User: I have a 74-residue minibinder for RuvA, a Holliday junction branch migration subunit from Acidimicrobiia.

Target: MIGSLRGTLLERWGTGEVLVEVAGVGYALTVAPSTAVSIGEPGDEVFVYVHHHIREDTQVLFGTASSEERTAFGALLGAHGVGPSLALAILSVHDPIGLAQVLATDDIDALCLVPGVGKKTAARLLVELKSRLDVPELERASSSARGDRAGGSATAAGAPPNPRADVRDALANLGYGPDEVTAVLRELPESDDVSELLRVALQRLAVS

Starting binder: SNMTLRQFVRAMNKTLANELLNQEVKSAEDFDRRFDALEAEFERQAIEQGFSEADRKIIAQQAFPFRIVLKKLQ

Folding the sequences together gives this model.
Amino acid sequence: MIGSLRGTLLERWGTGEVLVEVAGVGYALTVAPSTAVSIGEPGDEVFVYVHHHIREDTQVLFGTASSEERTAFGALLGAHGVGPSLALAILSVHDPIGLAQVLATDDIDALCLVPGVGKKTAARLLVELKSRLDVPELERASSSARGDRAGGSATAAGAPPNPRADVRDALANLGYGPDEVTAVLRELPESDDVSELLRVALQRLAVS
Amino acid sequence: SNMTLRQFVRAMNKTLANELLNQEVKSAEDFDRRFDALEAEFERQAIEQGFSEADRKIIAQQAFPFRIVLKKLQ
Repeated sequence: MIGSLRGTLLERWGTGEVLVEVAGVGYALTVAPSTAVSIGEPGDEVFVYVHHHIREDTQVLFGTASSEERTAFGALLGAHGVGPSLALAILSVHDPIGLAQVLATDDIDALCLVPGVGKKTAARLLVELKSRLDVPELERASSSARGDRAGGSATAAGAPPNPRADVRDALANLGYGPDEVTAVLRELPESDDVSELLRVALQRLAVS
Repeated sequence: SNMTLRQFVRAMNKTLANELLNQEVKSAEDFDRRFDALEAEFERQAIEQGFSEADRKIIAQQAFPFRIVLKKLQ
């Protein structure tokens, strides 16, 4: 079971494929577009989290930029009617924290934002994802990314959304790397308005 | 000079923010028309800079989540 790879990015091809060489062995991975942008350029040393998808007569490697995304991807594949292409499409629109909120609030319209997902499919996916997903795994990812809600008062998994955590996840989904995101978050004004913070962050990133 | 994929996506995101976030957008139809025109321009620039077909597909796909974000911020 391959859980991660560290090696040289050799090339990108097809529709989201990357080749990572580790000690002379080239591993072909399928990745989301944001991951293809964020992991590096051909010739770079790269690190990628891997979901090793094993079937009786096939093996496929899926790469993600974070361990939280890898966990969410695996959980999505556990749901009936969710194949790898749909799971990647869902995660291209909704990060793990956002997806947990979509499921918790029964937000059919948010699922419709996923390419190829209409209202009938979104309603079915909502039911399937809530019944089949390991909700504790998504809640653990949500909790670790949220941080404390009010200084020393944040105590439980599933705490209310932190606007800065929402901005971080949105920027990661746009292909910004962790260091870029952390740097811009330090420059943001004090606010609880996610939309205003995201607007400021995008404006700041556009200057640099 | 040749941009990397990351550099091109950063420049694309900068242009999208300046055109659709920092300037007044009159309607949803105006937003869609302007976004579509910008997408066409990015494809033309990516071809001119010699990006592979695979990289041009990544560029086009990466514009989609940015479209969602910018539309929400209207």

How does it sit?

Advisor: The structures and outcomes here are all computed predictions, not lab measurements. The binder docks through helices 1 and 3. Helix 1 runs from the target's V37, past Y176 and E180, to L202 and Q203. Helix 3 stretches from the target's W13 and P33, over L174, to L198 and R199. Mutated positions below belong to the binder, and their contact partners to the target.

User: Which way does affinity move with Q62→W?

Advisor: It is predicted to stay put, so Q62 remains. On helix 3, glutamine hydrogen-bonds to the backbone of S34, N173 and L174. Tryptophan gives that up but spreads across P33, S34, V37, L174 and G175, perhaps an even trade.

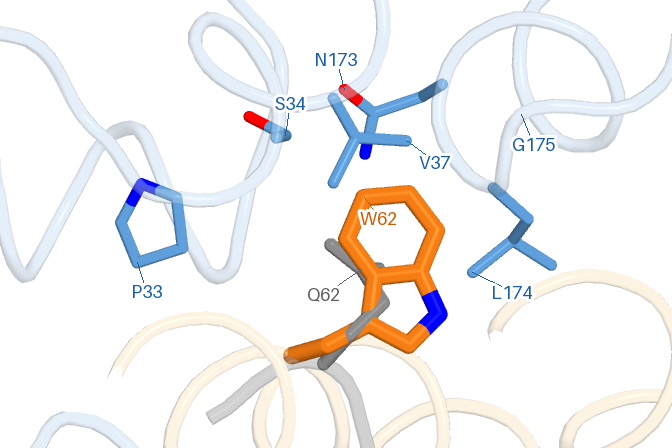
Q62→W near target S34 and L174, with the old side chain gray, the new one orange and target residues blue. These views use one predicted model apiece and draw its polar contacts as dashes; the discussion ignores those that don't recur across predictions.

User: Could I58→Y boost binding?

Advisor: No, predicted binding falls, and I58 stays. This helix 3 isoleucine rests on P33 and A36. Tyrosine leaves A36, reaches G14 and V37, and hydrogen-bonds to the P33 backbone. The binder's T4, L5 and R6 lose contacts, suggesting the ring crowds this patch.

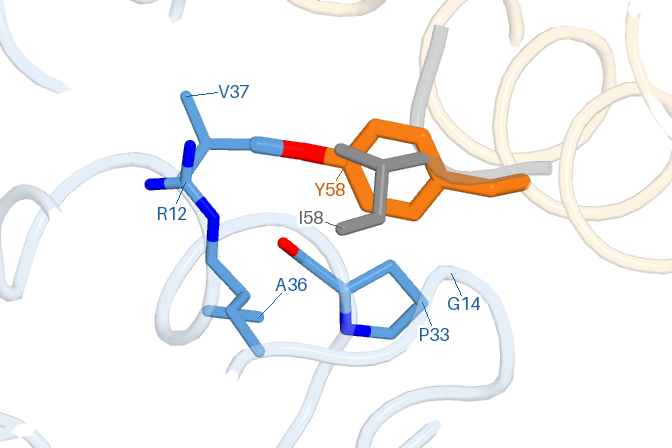
I58→Y beside target G14, P33, A36 and V37.

User: Does the L5→Y candidate hold on more tightly?

Advisor: Seemingly not; its modelled grip loosens, so it is dropped. Leucine, early in helix 1, lies against R12 and V37. Tyrosine keeps only R12, probably fitting less well against the nonpolar valine.

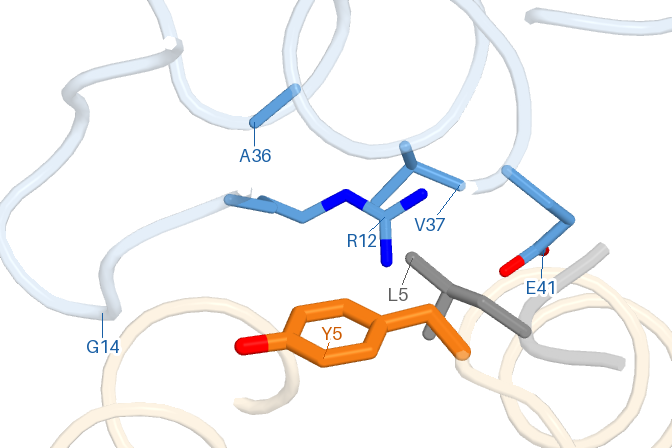
L5→Y beside target R12 and V37.

User: I'm thinking about I58→L. Worth it?

Advisor: Not for binding; little change is expected, and I58 stays. Leucine matches isoleucine in size and covers the same P33 and A36.

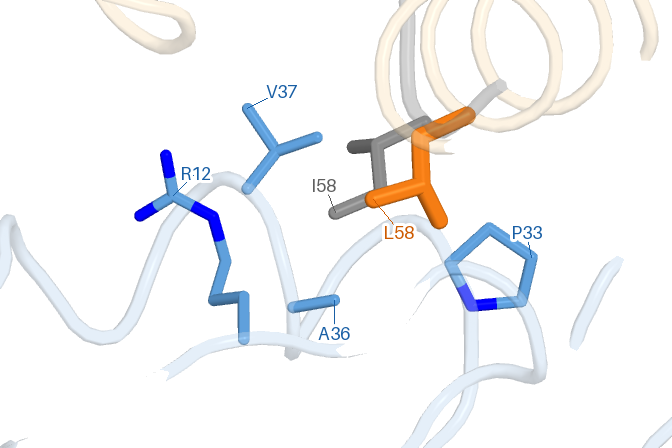
I58→L beside target P33 and A36.

User: Where does F66→Y take the affinity?

Advisor: Essentially nowhere in the prediction, so the starting design stands. Either ring, projecting from helix 3, leans on L174 and L202, and the added hydroxyl finds no partner.

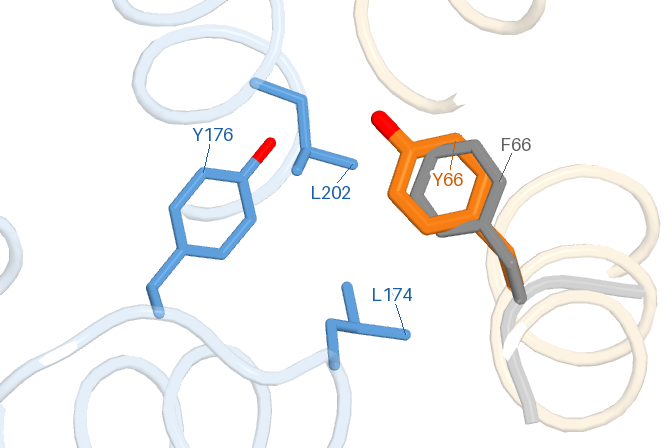
F66→Y beside target L174 and L202.

User: Could F66→S with I68→V strengthen binding?

Advisor: No, predicted binding drops sharply, and both are discarded. F66 covered L174 and L202, while I68, on the same helix, met V93 and L113. This candidate cannot be placed reliably on the target. Lost hydrophobic surface is a plausible cause, but neither mutation can be singled out.

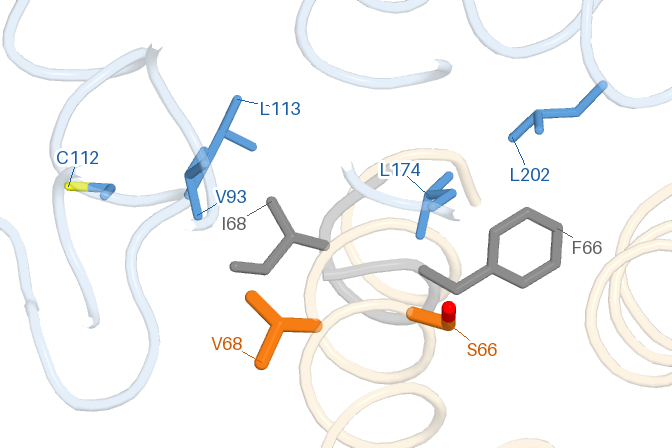
F66→S and I68→V with target V93, L113, L174 and L202.

User: Does the N18→E candidate grip more tightly?

Advisor: Seemingly yes, by prediction, and it becomes the best design so far. Asparagine, on helix 1, had no lasting contact. Glutamate only grazes R199, though their opposite charges may help. The binder's nearby K14, A17 and L21 gain contacts while others elsewhere fade, so a shift in seating may also matter.

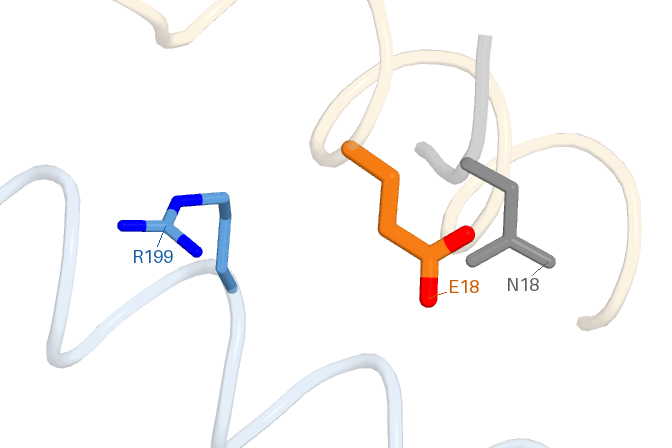
N18→E beside target R199.

User: Is adding R10→Y and I58→V worth it?

Advisor: Probably not; binding is predicted to fall steeply, so neither is kept. On helix 1, R10 forms a salt bridge with E180 and touches Y176 and A206. Tyrosine stays against Y176 and E180 and hydrogen-bonds to the G177 backbone, but cannot pair charges. I58, now touching R12 and A36, keeps only A36 as valine. This candidate alone cannot separate the effects.

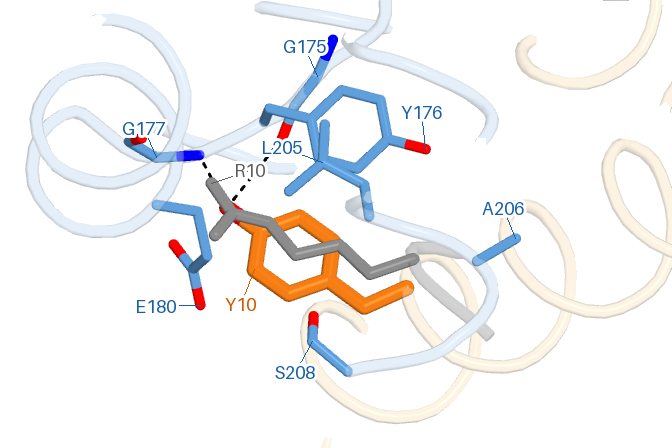
R10→Y beside target Y176, G177 and E180.

User: Which direction does affinity go with L73→N?

Advisor: Far downward in the prediction, so L73 stays. At the end of helix 3, leucine now rests on V194. Asparagine keeps that contact, adds L198 and makes a backbone hydrogen bond to S195. Those contacts don't explain the fall, though a polar amide may be poorly suited to such nonpolar neighbors.

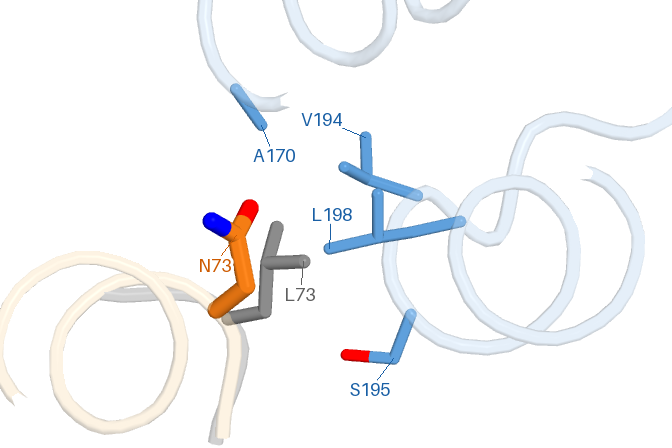
L73→N beside target V194, S195 and L198.

User: Could L5→G with K14→F improve binding?

Advisor: No, a large loss is predicted, and both are dropped. Glycine surrenders leucine's contacts with R12, V37 and E41, and the binder's T4 and R6 lose their hold on E41 too. Further along helix 1, lysine's contacts with Q203 and A206 become phenylalanine's with L202 and Q203. Glycine may also destabilize the helix, but either mutation could contribute.

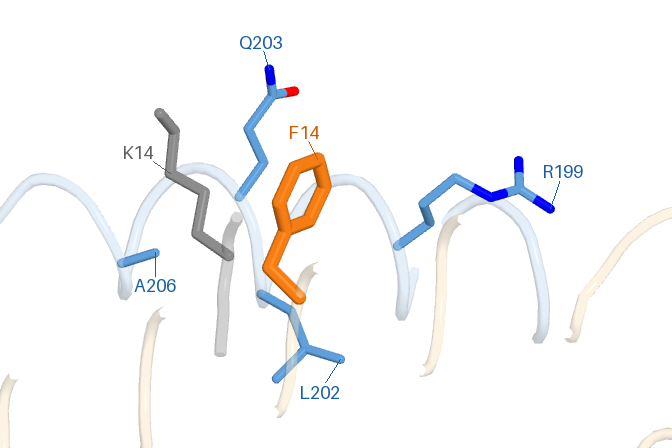
K14→F beside target L202, Q203 and A206.

User: Does I58→V alone give a tighter hold?

Advisor: Seemingly not; the modelled grip stays similar, and I58 remains. Valine loses R12 but retains A36. Since that costs little, R10→Y probably drove the earlier pair's steep fall, perhaps by breaking the E180 salt bridge.

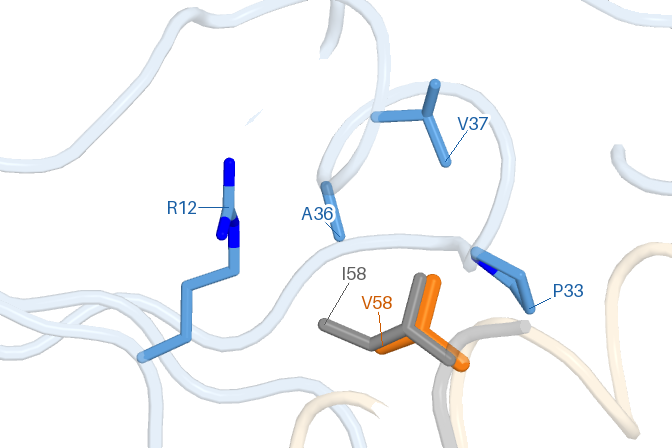
I58→V beside target R12 and A36.

User: What about A17→I with F64→L? Worth it?

Advisor: Probably, yes. A gain in binding is predicted, and both join N18→E in the best design so far. On helix 1, alanine touched R199, whereas the larger isoleucine reaches nonpolar L202 and A206. On helix 3, leucine keeps phenylalanine's P115 contact and adds V93. Better hydrophobic packing could be the reason, at either site or both.

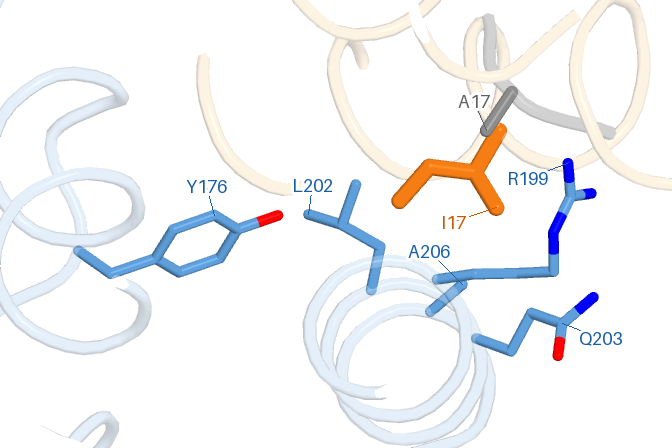
A17→I beside target R199, L202 and A206.

User: How does affinity move with K14→Y?

Advisor: Downward, as modelled, so K14 stays. Lysine and tyrosine both touch A206, leaving the loss unexplained by contacts.

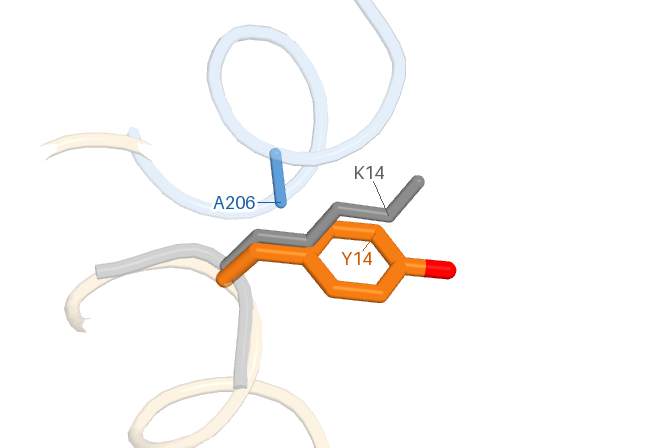
K14→Y beside target A206.

User: Could I58→M with L73→E boost binding?

Advisor: No, predicted binding weakens, and neither is kept. Methionine retains A36 but swaps P33 for T15. L73 now lies against S195 and R199, and glutamate adds a hydrogen bond to the former and a salt bridge to the latter. Meanwhile, the binder's L5 and R6 lose contacts with V37. The new polar bonds apparently don't compensate, and the cost can't be assigned to one mutation.

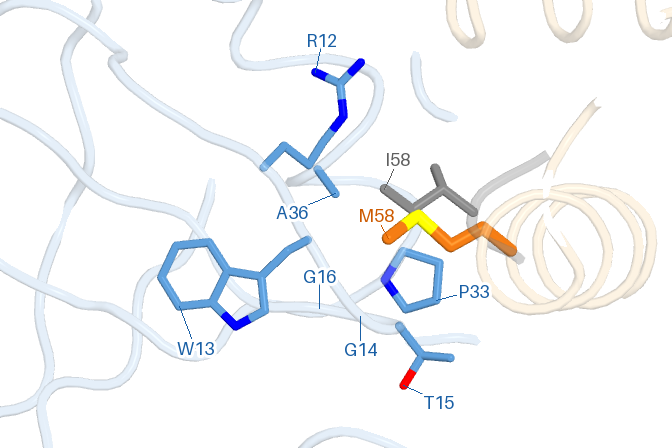
I58→M beside target T15, P33 and A36.

User: Does the L64→S candidate hold on more firmly?

Advisor: Seemingly not; the predicted grip is about the same, and L64 stays. Serine lets go of V93 and P115, so those contacts appear dispensable. That hints that A17→I supplied the gain when it arrived with F64→L.

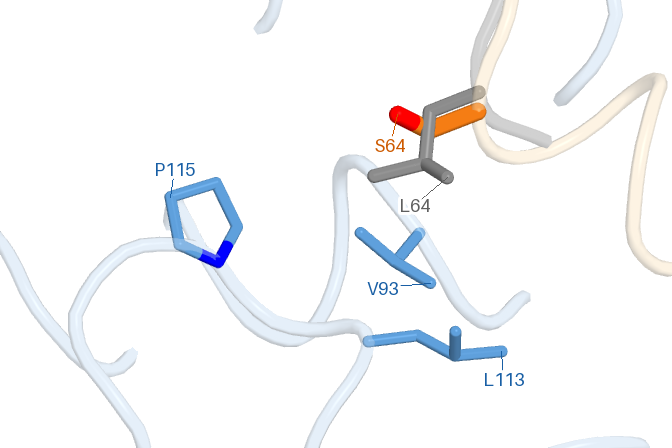
L64→S beside target V93 and P115.

User: I'm considering F66→M. Worth it?

Advisor: Probably, yes. Stronger binding is predicted, making this the best design so far. Phenylalanine by now touches only L174, as does methionine, but the binder's N13 gains a hydrogen bond to the L174 backbone. The slimmer, flexible side chain may let helix 1 settle closer.

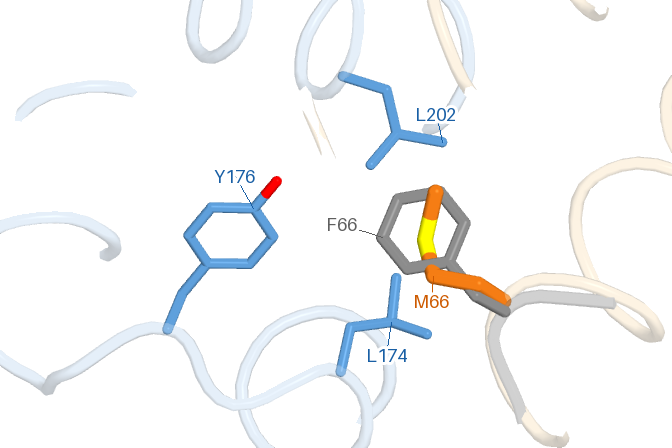
F66→M beside target L174 and Y176.

User: Which way does A54→F move affinity?

Advisor: Downward in the prediction, so A54 stays. Near the start of helix 3, alanine sits against W13. Phenylalanine instead meets R12, G14 and G16, and the binder's Q62 loses contact with P33. The ring may be too bulky for this spot.

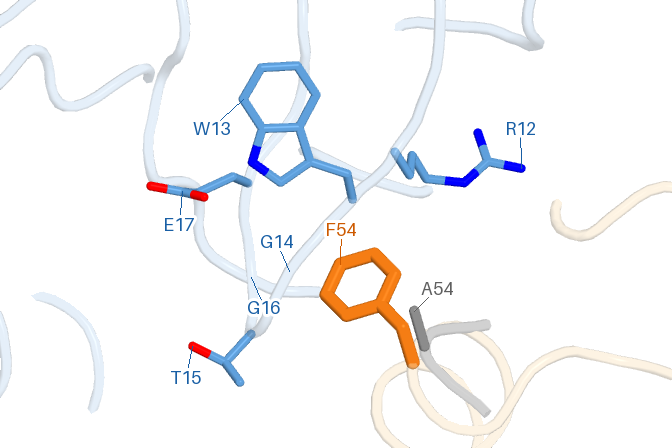
A54→F beside target R12, W13, G14 and G16.

User: Which design is best overall, and what does this target want?

Advisor: The best carries A17→I, N18→E, F64→L and F66→M. It is predicted to bind far better than the start, with a confidently modelled interface.

Final binder: SNMTLRQFVRAMNKTLIEELLNQEVKSAEDFDRRFDALEAEFERQAIEQGFSEADRKIIAQQALPMRIVLKKLQ

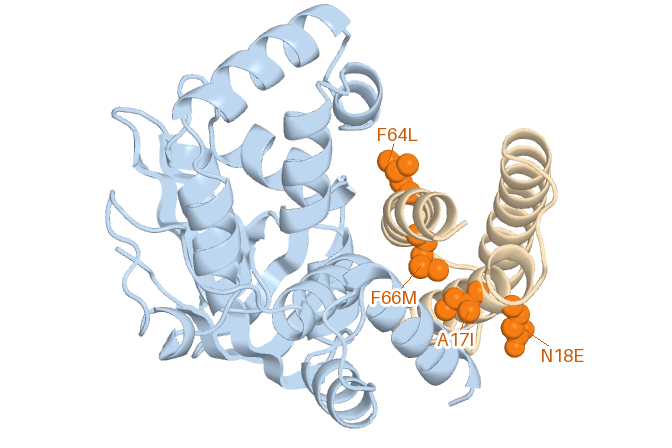
The whole final complex, target pale blue and binder pale orange, with side chains that differ from the start as orange spheres.

On binder helix 1, the predictions favor leucine at 5 against target V37, arginine at 10 paired with target E180, isoleucine at 17 on target L202 and A206, and glutamate at 18 near target R199. The binder's R6 and N13 add hydrogen bonds to the target backbone, though neither was varied.

On helix 3, they favor alanine at 54 against target W13, a modest aliphatic side chain at 58 on target A36, methionine at 66 on target L174, and leucine at 73 near target S195 and R199. Position 62 accepts glutamine or tryptophan, and 64 tolerates serine.

They argue against aromatic rings at binder positions 5, 10, 14, 54 and 58, asparagine at 73, and shrinking 66 and 68 together. Overall, this target appears to reward well-fitted hydrophobic side chains and complementary charges more than added bulk.